Client: How does a nanobody grip a largely helical surface where oily side chains lie among acids and small hydroxyl groups? My target is an aminopeptidase from Alphaproteobacteria, possibly just one domain of it.

Target: MMSKMDLIDPAQFPELRLLLWNRDATRPIGRDEAFELYERNWRHVAVDQLTLAESTLIEELKEEFGSGHMLTGPR

Starting nanobody: EVQLVESGGGLVQPGGSLRLSCAASGSISQIINEAWYRQAPGKGRELVAGIDKKGDIDYADSVKGRFTISRDNAKNTLYLQMNSLRPEDTAVYYCAFFAADKEYNTFSLYWGQGTLVTVSS

Predicted complex (target, then binder):
Amino acid sequence: MMSKMDLIDPAQFPELRLLLWNRDATRPIGRDEAFELYERNWRHVAVDQLTLAESTLIEELKEEFGSGHMLTGPR
Amino acid sequence: EVQLVESGGGLVQPGGSLRLSCAASGSISQIINEAWYRQAPGKGRELVAGIDKKGDIDYADSVKGRFTISRDNAKNTLYLQMNSLRPEDTAVYYCAFFAADKEYNTFSLYWGQGTLVTVSS
Repeated sequence: MMSKMDLIDPAQFPELRLLLWNRDATRPIGRDEAFELYERNWRHVAVDQLTLAESTLIEELKEEFGSGHMLTGPR
Repeated sequence: EVQLVESGGGLVQPGGSLRLSCAASGSISQIINEAWYRQAPGKGRELVAGIDKKGDIDYADSVKGRFTISRDNAKNTLYLQMNSLRPEDTAVYYCAFFAADKEYNTFSLYWGQGTLVTVSS
């Protein structure tokens, strides 16, 4: 039951939704899956256009799964 | 580097008011979002209120109508006016500034050290 309350609605997060463009972006995804998508695809995220809600989500995910960090393209 | 210093916390009775301030100094460029978060003992940090670079404001449902976020750009200071305080508002309050550099696609968060708000009789 722990993961059921950890789902994310990607439609509420513009950059995450764009990362899912070739999948059903209306289907909730796990927070760990969201972190992986951001981390693996960071080069495609328009960082200067992050909303407050999405900025908050990304920082929460970094704390939950990355020890406060995200391993992105060039370091 | 951006440095953020919060102030204005304290002990207050239910129904009371407090005004938090967050003074920013250092290299303050490319700020895209400014926000207040809080963390109650034994709980995770949660968003309270924020302002984006367009000036649009968002509040957590639990504080709507009671809290007001504002910004004084001349003083580089973010405020949180907290009215009608309840015991469940007890937490350490943190200000946060989000910065982005689109040339290198970098995204950074700066936190203050926090200011304690205790609401109890």

Consultant: It has to cover the oily patches while giving the polar groups partners. Here binder N33 hydrogen-bonds to target S55 and the backbone of L50 and L52, and binder Y37 to target T56. Binder A35, L47 and F98 gather around target L52, while CDR3 reaches from target W42 to E59. Numbering is sequential along each chain, with no antibody scheme. All structures and changes in binding are computed predictions, unconfirmed by measurement.

Client: Each variant is compared with the parent, the best design so far, and all mutations are in the binder. What about A99L? This CDR3 alanine has no steady target contact.

Consultant: It is a comparable predicted binder, so the parent stays. The variant has no reliable pose, but an alanine that makes no contact offers little to lose.

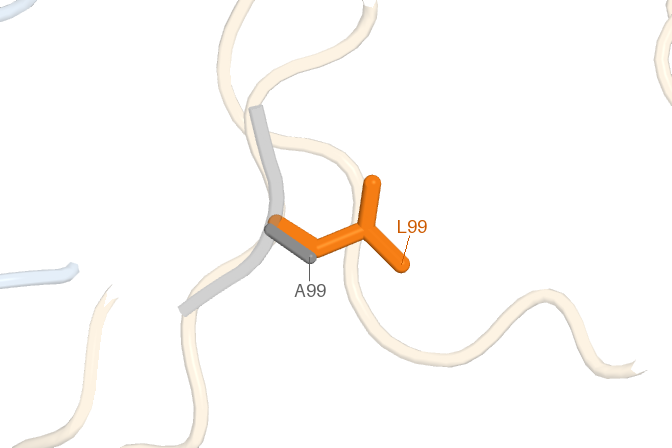
A99L, with no target residue near enough to draw; close-ups show old side chains in gray, new ones in orange and target residues in blue. Each close-up shows one of several predicted models, with close polar atoms joined by dashes; the text goes by what most predictions agree on, which may be fewer bonds.

Client: K53R? This CDR2 lysine hydrogen-bonds to the backbone of target D48.

Consultant: Predicted binding is about level, and the lysine stays. Arginine's placement is uncertain, though it preserves both the positive charge and the ability to donate hydrogen bonds.

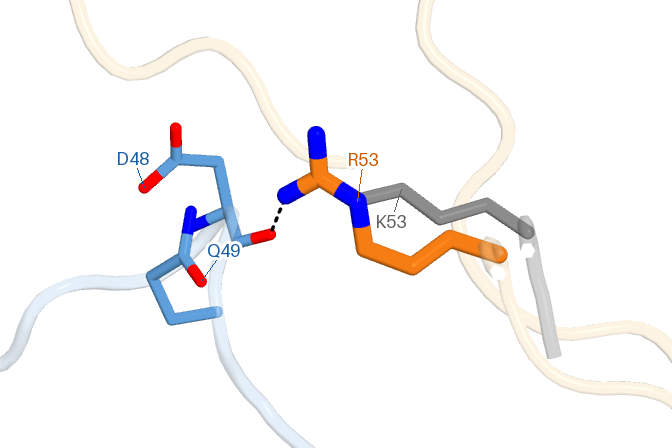
K53R beside target D48 and Q49.

Client: A100M+F107Y, both in CDR3? A100 rests against target V47 and D48, and F107 against W42, L50, S55, I58 and E59.

Consultant: That is a poorer predicted binder, with no dependable pose. Methionine could crowd the surface, or tyrosine could bury a hydroxyl among oily groups; the pair leaves this open.

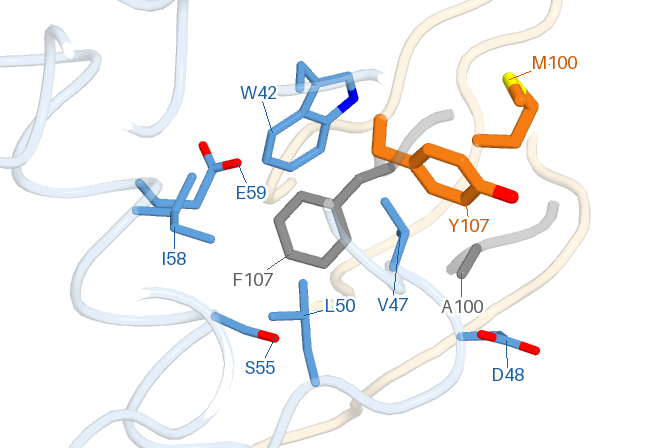
A100M+F107Y near target W42, V47, D48, L50 and I58.

Client: And F107L alone, in that same patch?

Consultant: It is a better predicted binder and becomes the parent. L107 nestles against target V47, L50 and S55. It touches fewer residues than the ring did, so the gain probably comes from a more comfortable hydrophobic fit.

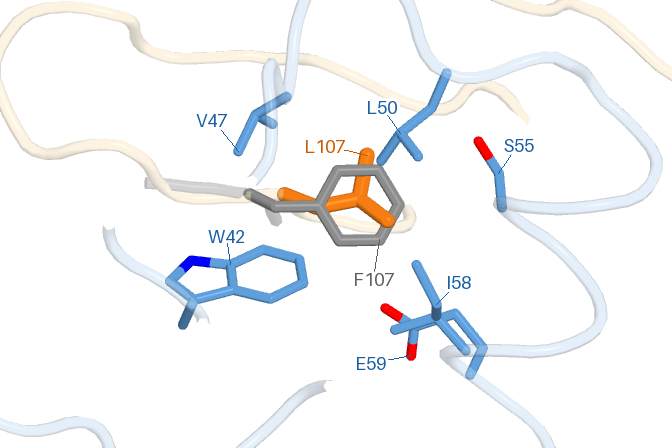
F107L among target W42, V47, L50, S55, I58 and E59.

Client: N33K+L107I? N33 in CDR1 bonds to target S55 and the L50 and L52 backbone, while L107 meets target V47, L50 and S55.

Consultant: This is a far poorer predicted binder, and no clear pose emerges. Lysine is unlikely to reproduce a short amide's hydrogen bonds, and isoleucine branches closer to the backbone than leucine. Either could be responsible.

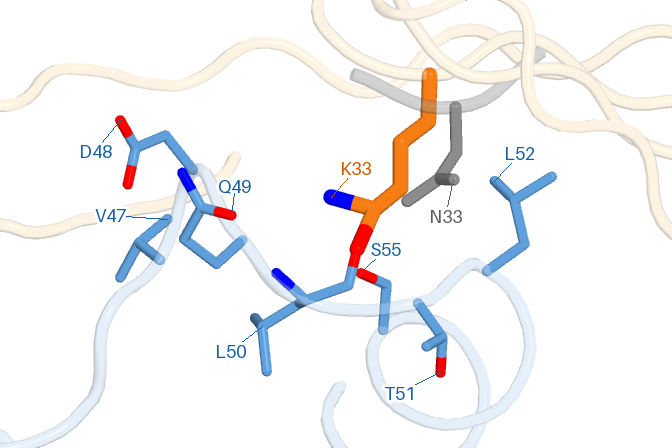
N33K near target L50, L52 and S55.

Client: K102F+L107F? K102 in CDR3 forms a salt bridge with target D48, and L107 still lies on target V47, L50 and S55.

Consultant: Again a far poorer predicted binder, without a trustworthy pose. Phenylalanine was already the less favored choice at 107, and removing the charge that pairs with D48 may add to the cost.

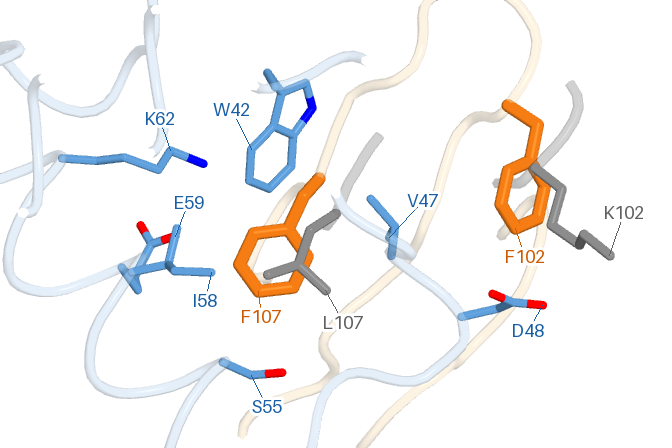
K102F+L107F near target W42, V47, D48, S55 and I58.

Client: Q30R+T106E? Q30 in CDR1 has no lasting contact, and T106 in CDR3 only grazes target V47.

Consultant: The pair gives a better predicted binder, and both mutations enter the parent. R30 forms a salt bridge with target D48, while E106 brushes target W42, H69, M70 and T72. Binder I32 gains contact with V47, K53 with D48, and the L107 backbone bonds to target K62. Binder A100 loses its contacts, and N33 its bond to L52. The salt bridge is an appealing explanation, but neither mutation is isolated.

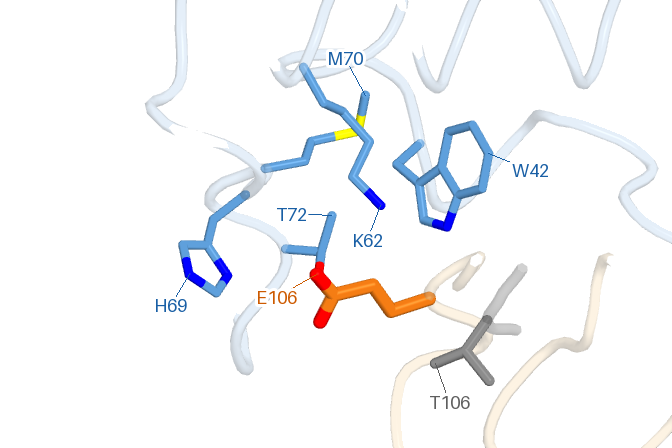
T106E near target W42, K62, H69, M70 and T72.

Client: L107R? The leucine now lies against target S55 and E59, with that backbone bond to K62.

Consultant: The result is a far poorer predicted binder whose pose is unresolved. Although target E59 is close, the surrounding patch is largely oily and probably accommodates a long, charged side chain badly.

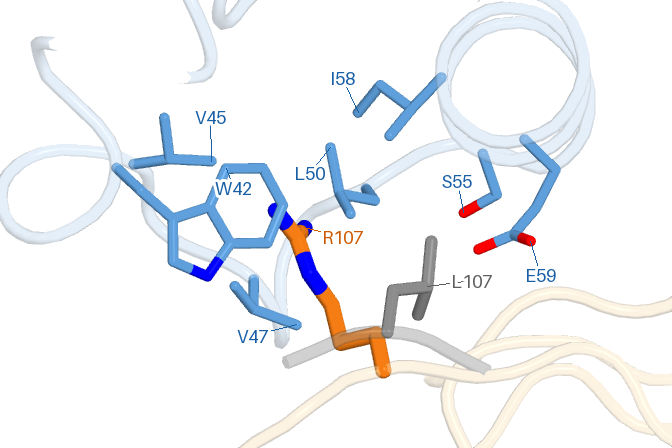
L107R laid onto the parent's pose, near target W42, V47, L50, I58 and E59.

Client: Y104L+S108R, in CDR3? Y104 leans on target G73, and S108 skims target E59.

Consultant: That makes a far poorer predicted binder. The pose shifts and neither new residue holds a steady contact. Some contacts appear elsewhere, but binder I32, K53 and F98 lose packing. The ring may help seat the loop, or arginine may displace it.

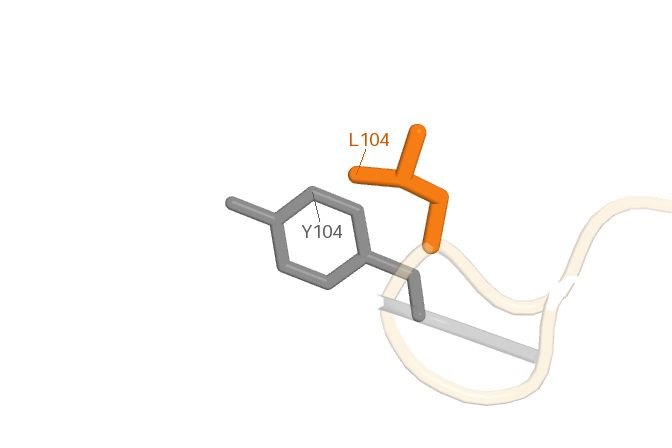
Y104L with the parent laid onto the new pose and no target residue near enough to draw.

Client: F98Q? This CDR3 ring spans target L52, S55, T56 and E59.

Consultant: Glutamine yields a far poorer predicted binder, with no convincing pose. A flexible polar amide presumably cannot replace the broad, flat face that covers this helix.

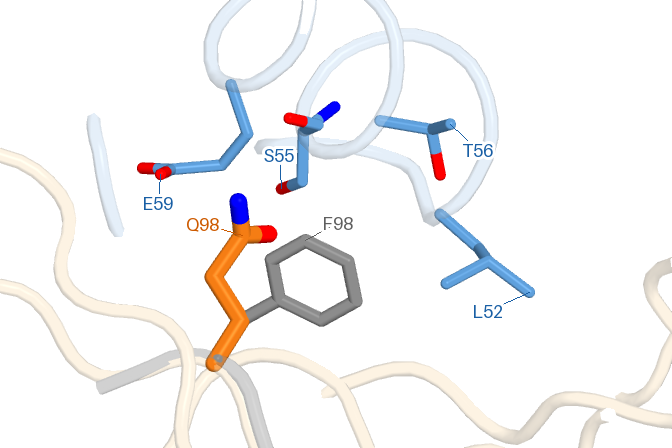
F98Q laid onto the parent's pose, beside target L52, S55, T56 and E59.

Client: N105L? This CDR3 asparagine touches target V47, and its backbone bonds to target W42.

Consultant: It is a poorer predicted binder. The L105 backbone bonds to W42 and target T72, but the V47 contact goes. Despite being oilier, leucine seems to sit less well here than a compact polar residue.

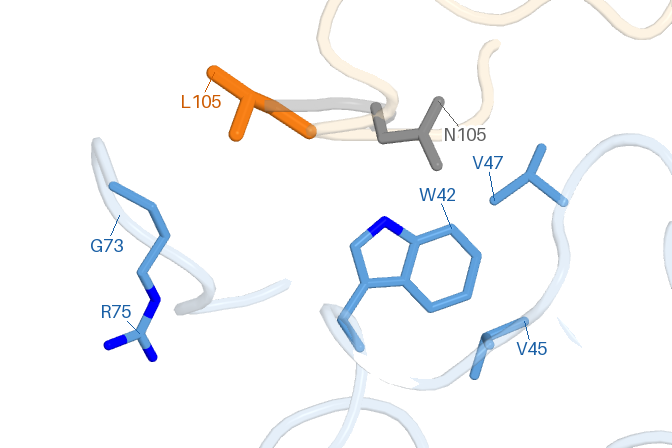
N105L near target W42, V45, V47, G73 and R75.

Client: G50N+S108W? Binder G50 in CDR2 just reaches target L52, and S108 lightly touches target E59.

Consultant: A far poorer predicted binder results, and its placement is unreliable. Both mutations add bulk where small residues approach the target, so crowding at either site is plausible.

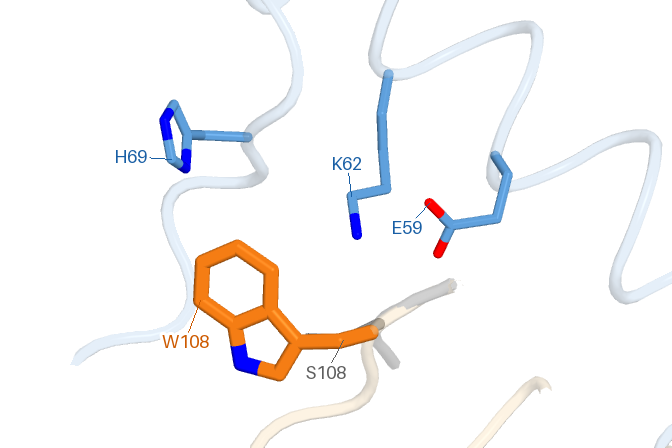
S108W laid onto the parent's pose, near target E59, K62 and H69.

Client: A99L+D101S? Neither CDR3 residue has a steady target contact.

Consultant: This is a better predicted binder, and both mutations carry forward. Neither new residue engages the target, so contacts do not explain it. A99L alone made little difference in an earlier parent, which hints at D101S or the combination, perhaps through loop shape or less negative charge near an acidic site.

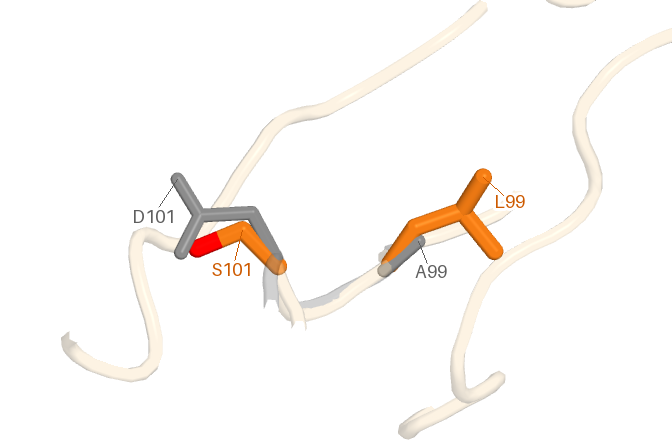
A99L+D101S, with no target residue near enough to draw.

Client: A35L+G50L? Binder A35 in CDR1 sits against target L52, which binder G50 scarcely touches.

Consultant: Together they make a far poorer predicted binder, lacking a credible pose. These small residues probably leave the hollow that target L52 occupies, and two leucines could fill it.

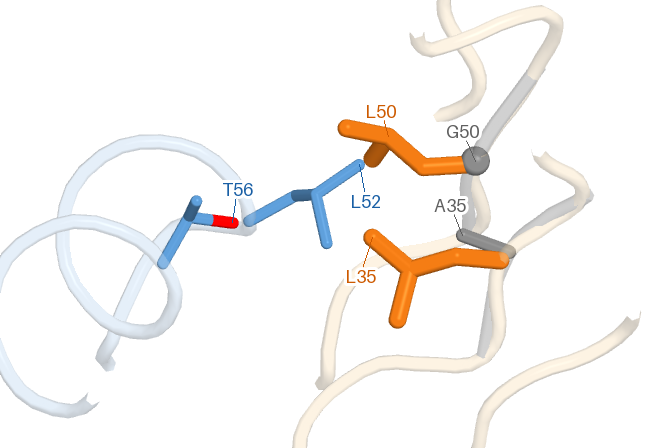
A35L+G50L laid onto the parent's pose, beside target L52 and T56.

Client: D52I+L107K? Binder D52 in CDR2 grazes target L50. L107 now contacts target S55 and I58 and keeps its backbone bond to K62.

Consultant: It is a far poorer predicted binder, with no settled pose. Lysine may share arginine's difficulty at 107, though D52I could also contribute.

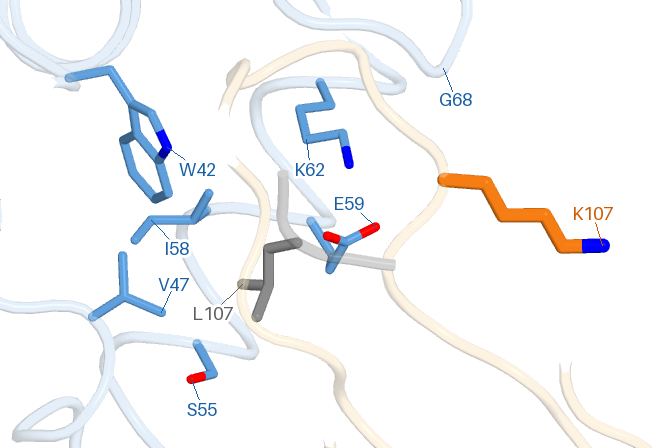
L107K laid onto the parent's pose, near target W42, V47, I58, E59 and K62.

Client: K53H+N105L? K53 rests on target D48, while N105 has its contact with target V47 and backbone bond to W42.

Consultant: This too is a far poorer predicted binder. H53 contacts target D48 through T51 and hydrogen-bonds to Q49 and L50, but L105 only brushes target W42 and T72, and binder R30 loses its packing on D48. N105L was unfavorable alone, so histidine's share is unclear. Its extra contacts do not rescue the variant.

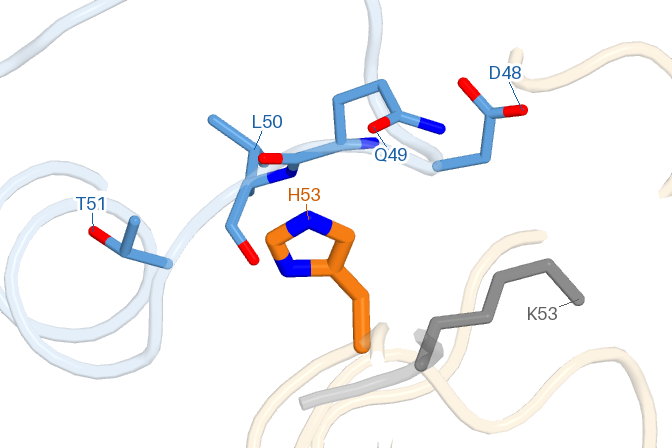
K53H beside target D48, Q49, L50 and T51.

Client: Y104W+N105S? Y104 lies on target G73 and P74, N105 on target V47, and both backbones bond to target W42.

Consultant: It is neither a better nor a poorer predicted binder, so the parent stands. Both backbone bonds survive, S105 keeps V47, and W104 extends to target T72. Binder I32 packs on target D48 in place of R30. An aromatic ring followed by a small polar residue apparently preserves the arrangement.

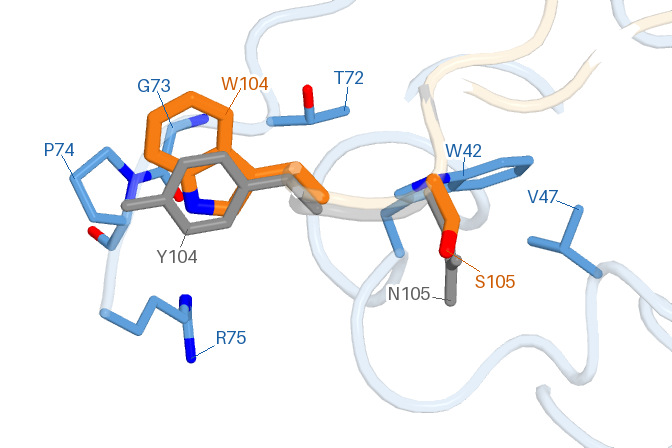
Y104W+N105S near target W42, V47, T72, G73 and P74.

Client: F98L? The ring still covers target L52, S55, T56 and E59.

Consultant: Leucine makes a far poorer predicted binder. It retains only E59. Despite some new contacts elsewhere, binder N33 loses its bond to target L50, A35 loses L52, and L107 loses S55. Since glutamine also fares badly, the ring's size and shape probably matter beyond its oiliness.

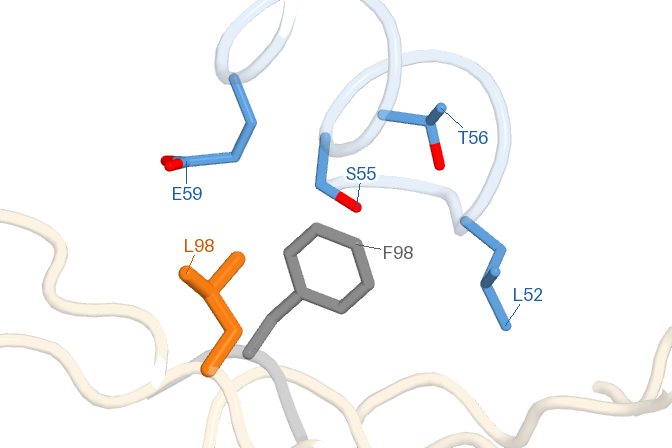
F98L beside target L52, S55, T56 and E59.

Client: Which design comes out best overall?

Consultant: The one carrying Q30R+A99L+D101S+T106E+F107L. It is a far better predicted binder than the start, and its modelled interface is confident.

Final nanobody: EVQLVESGGGLVQPGGSLRLSCAASGSISRIINEAWYRQAPGKGRELVAGIDKKGDIDYADSVKGRFTISRDNAKNTLYLQMNSLRPEDTAVYYCAFFLASKEYNELSLYWGQGTLVTVSS

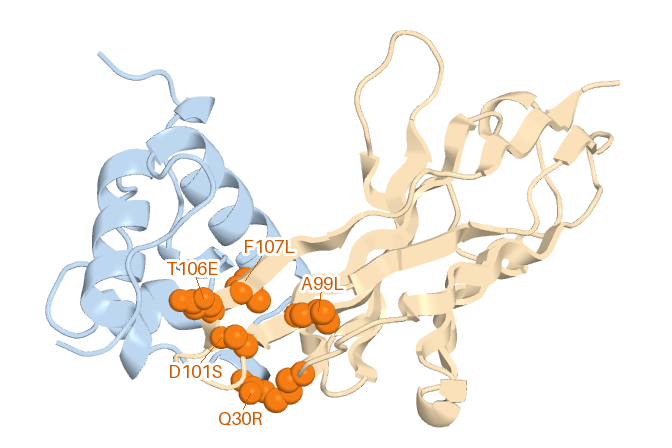
The final complex, with the target pale blue, the binder pale orange and side chains that differ from the start as orange spheres.

Client: So what does this target want from a binder?

Consultant: The predictions favor an aromatic ring at binder 98, across the helix from target L52 to E59, and leucine at binder 107, beside target S55 and I58. Each is supported by mutations made alone.

Around target L52, the favored design keeps binder A35 and G50 small, with framework L47 completing the hollow and N33 and Y37 supplying hydrogen bonds. Target D48 is met by positive side chains, with binder R30 forming the salt bridge. Near target W42, the predictions favor an aromatic residue at binder 104 and a compact polar one at 105, both bonding through their backbones. Much of this rests on paired mutations or retained contacts, so it is less certain.

The predictions argue against replacing the ring at binder 98, putting a positive charge at 107 or using leucine at 105, and more tentatively against added bulk at 35, 50 and 108. They favor side chains that fit the available space over those that merely touch more of the target.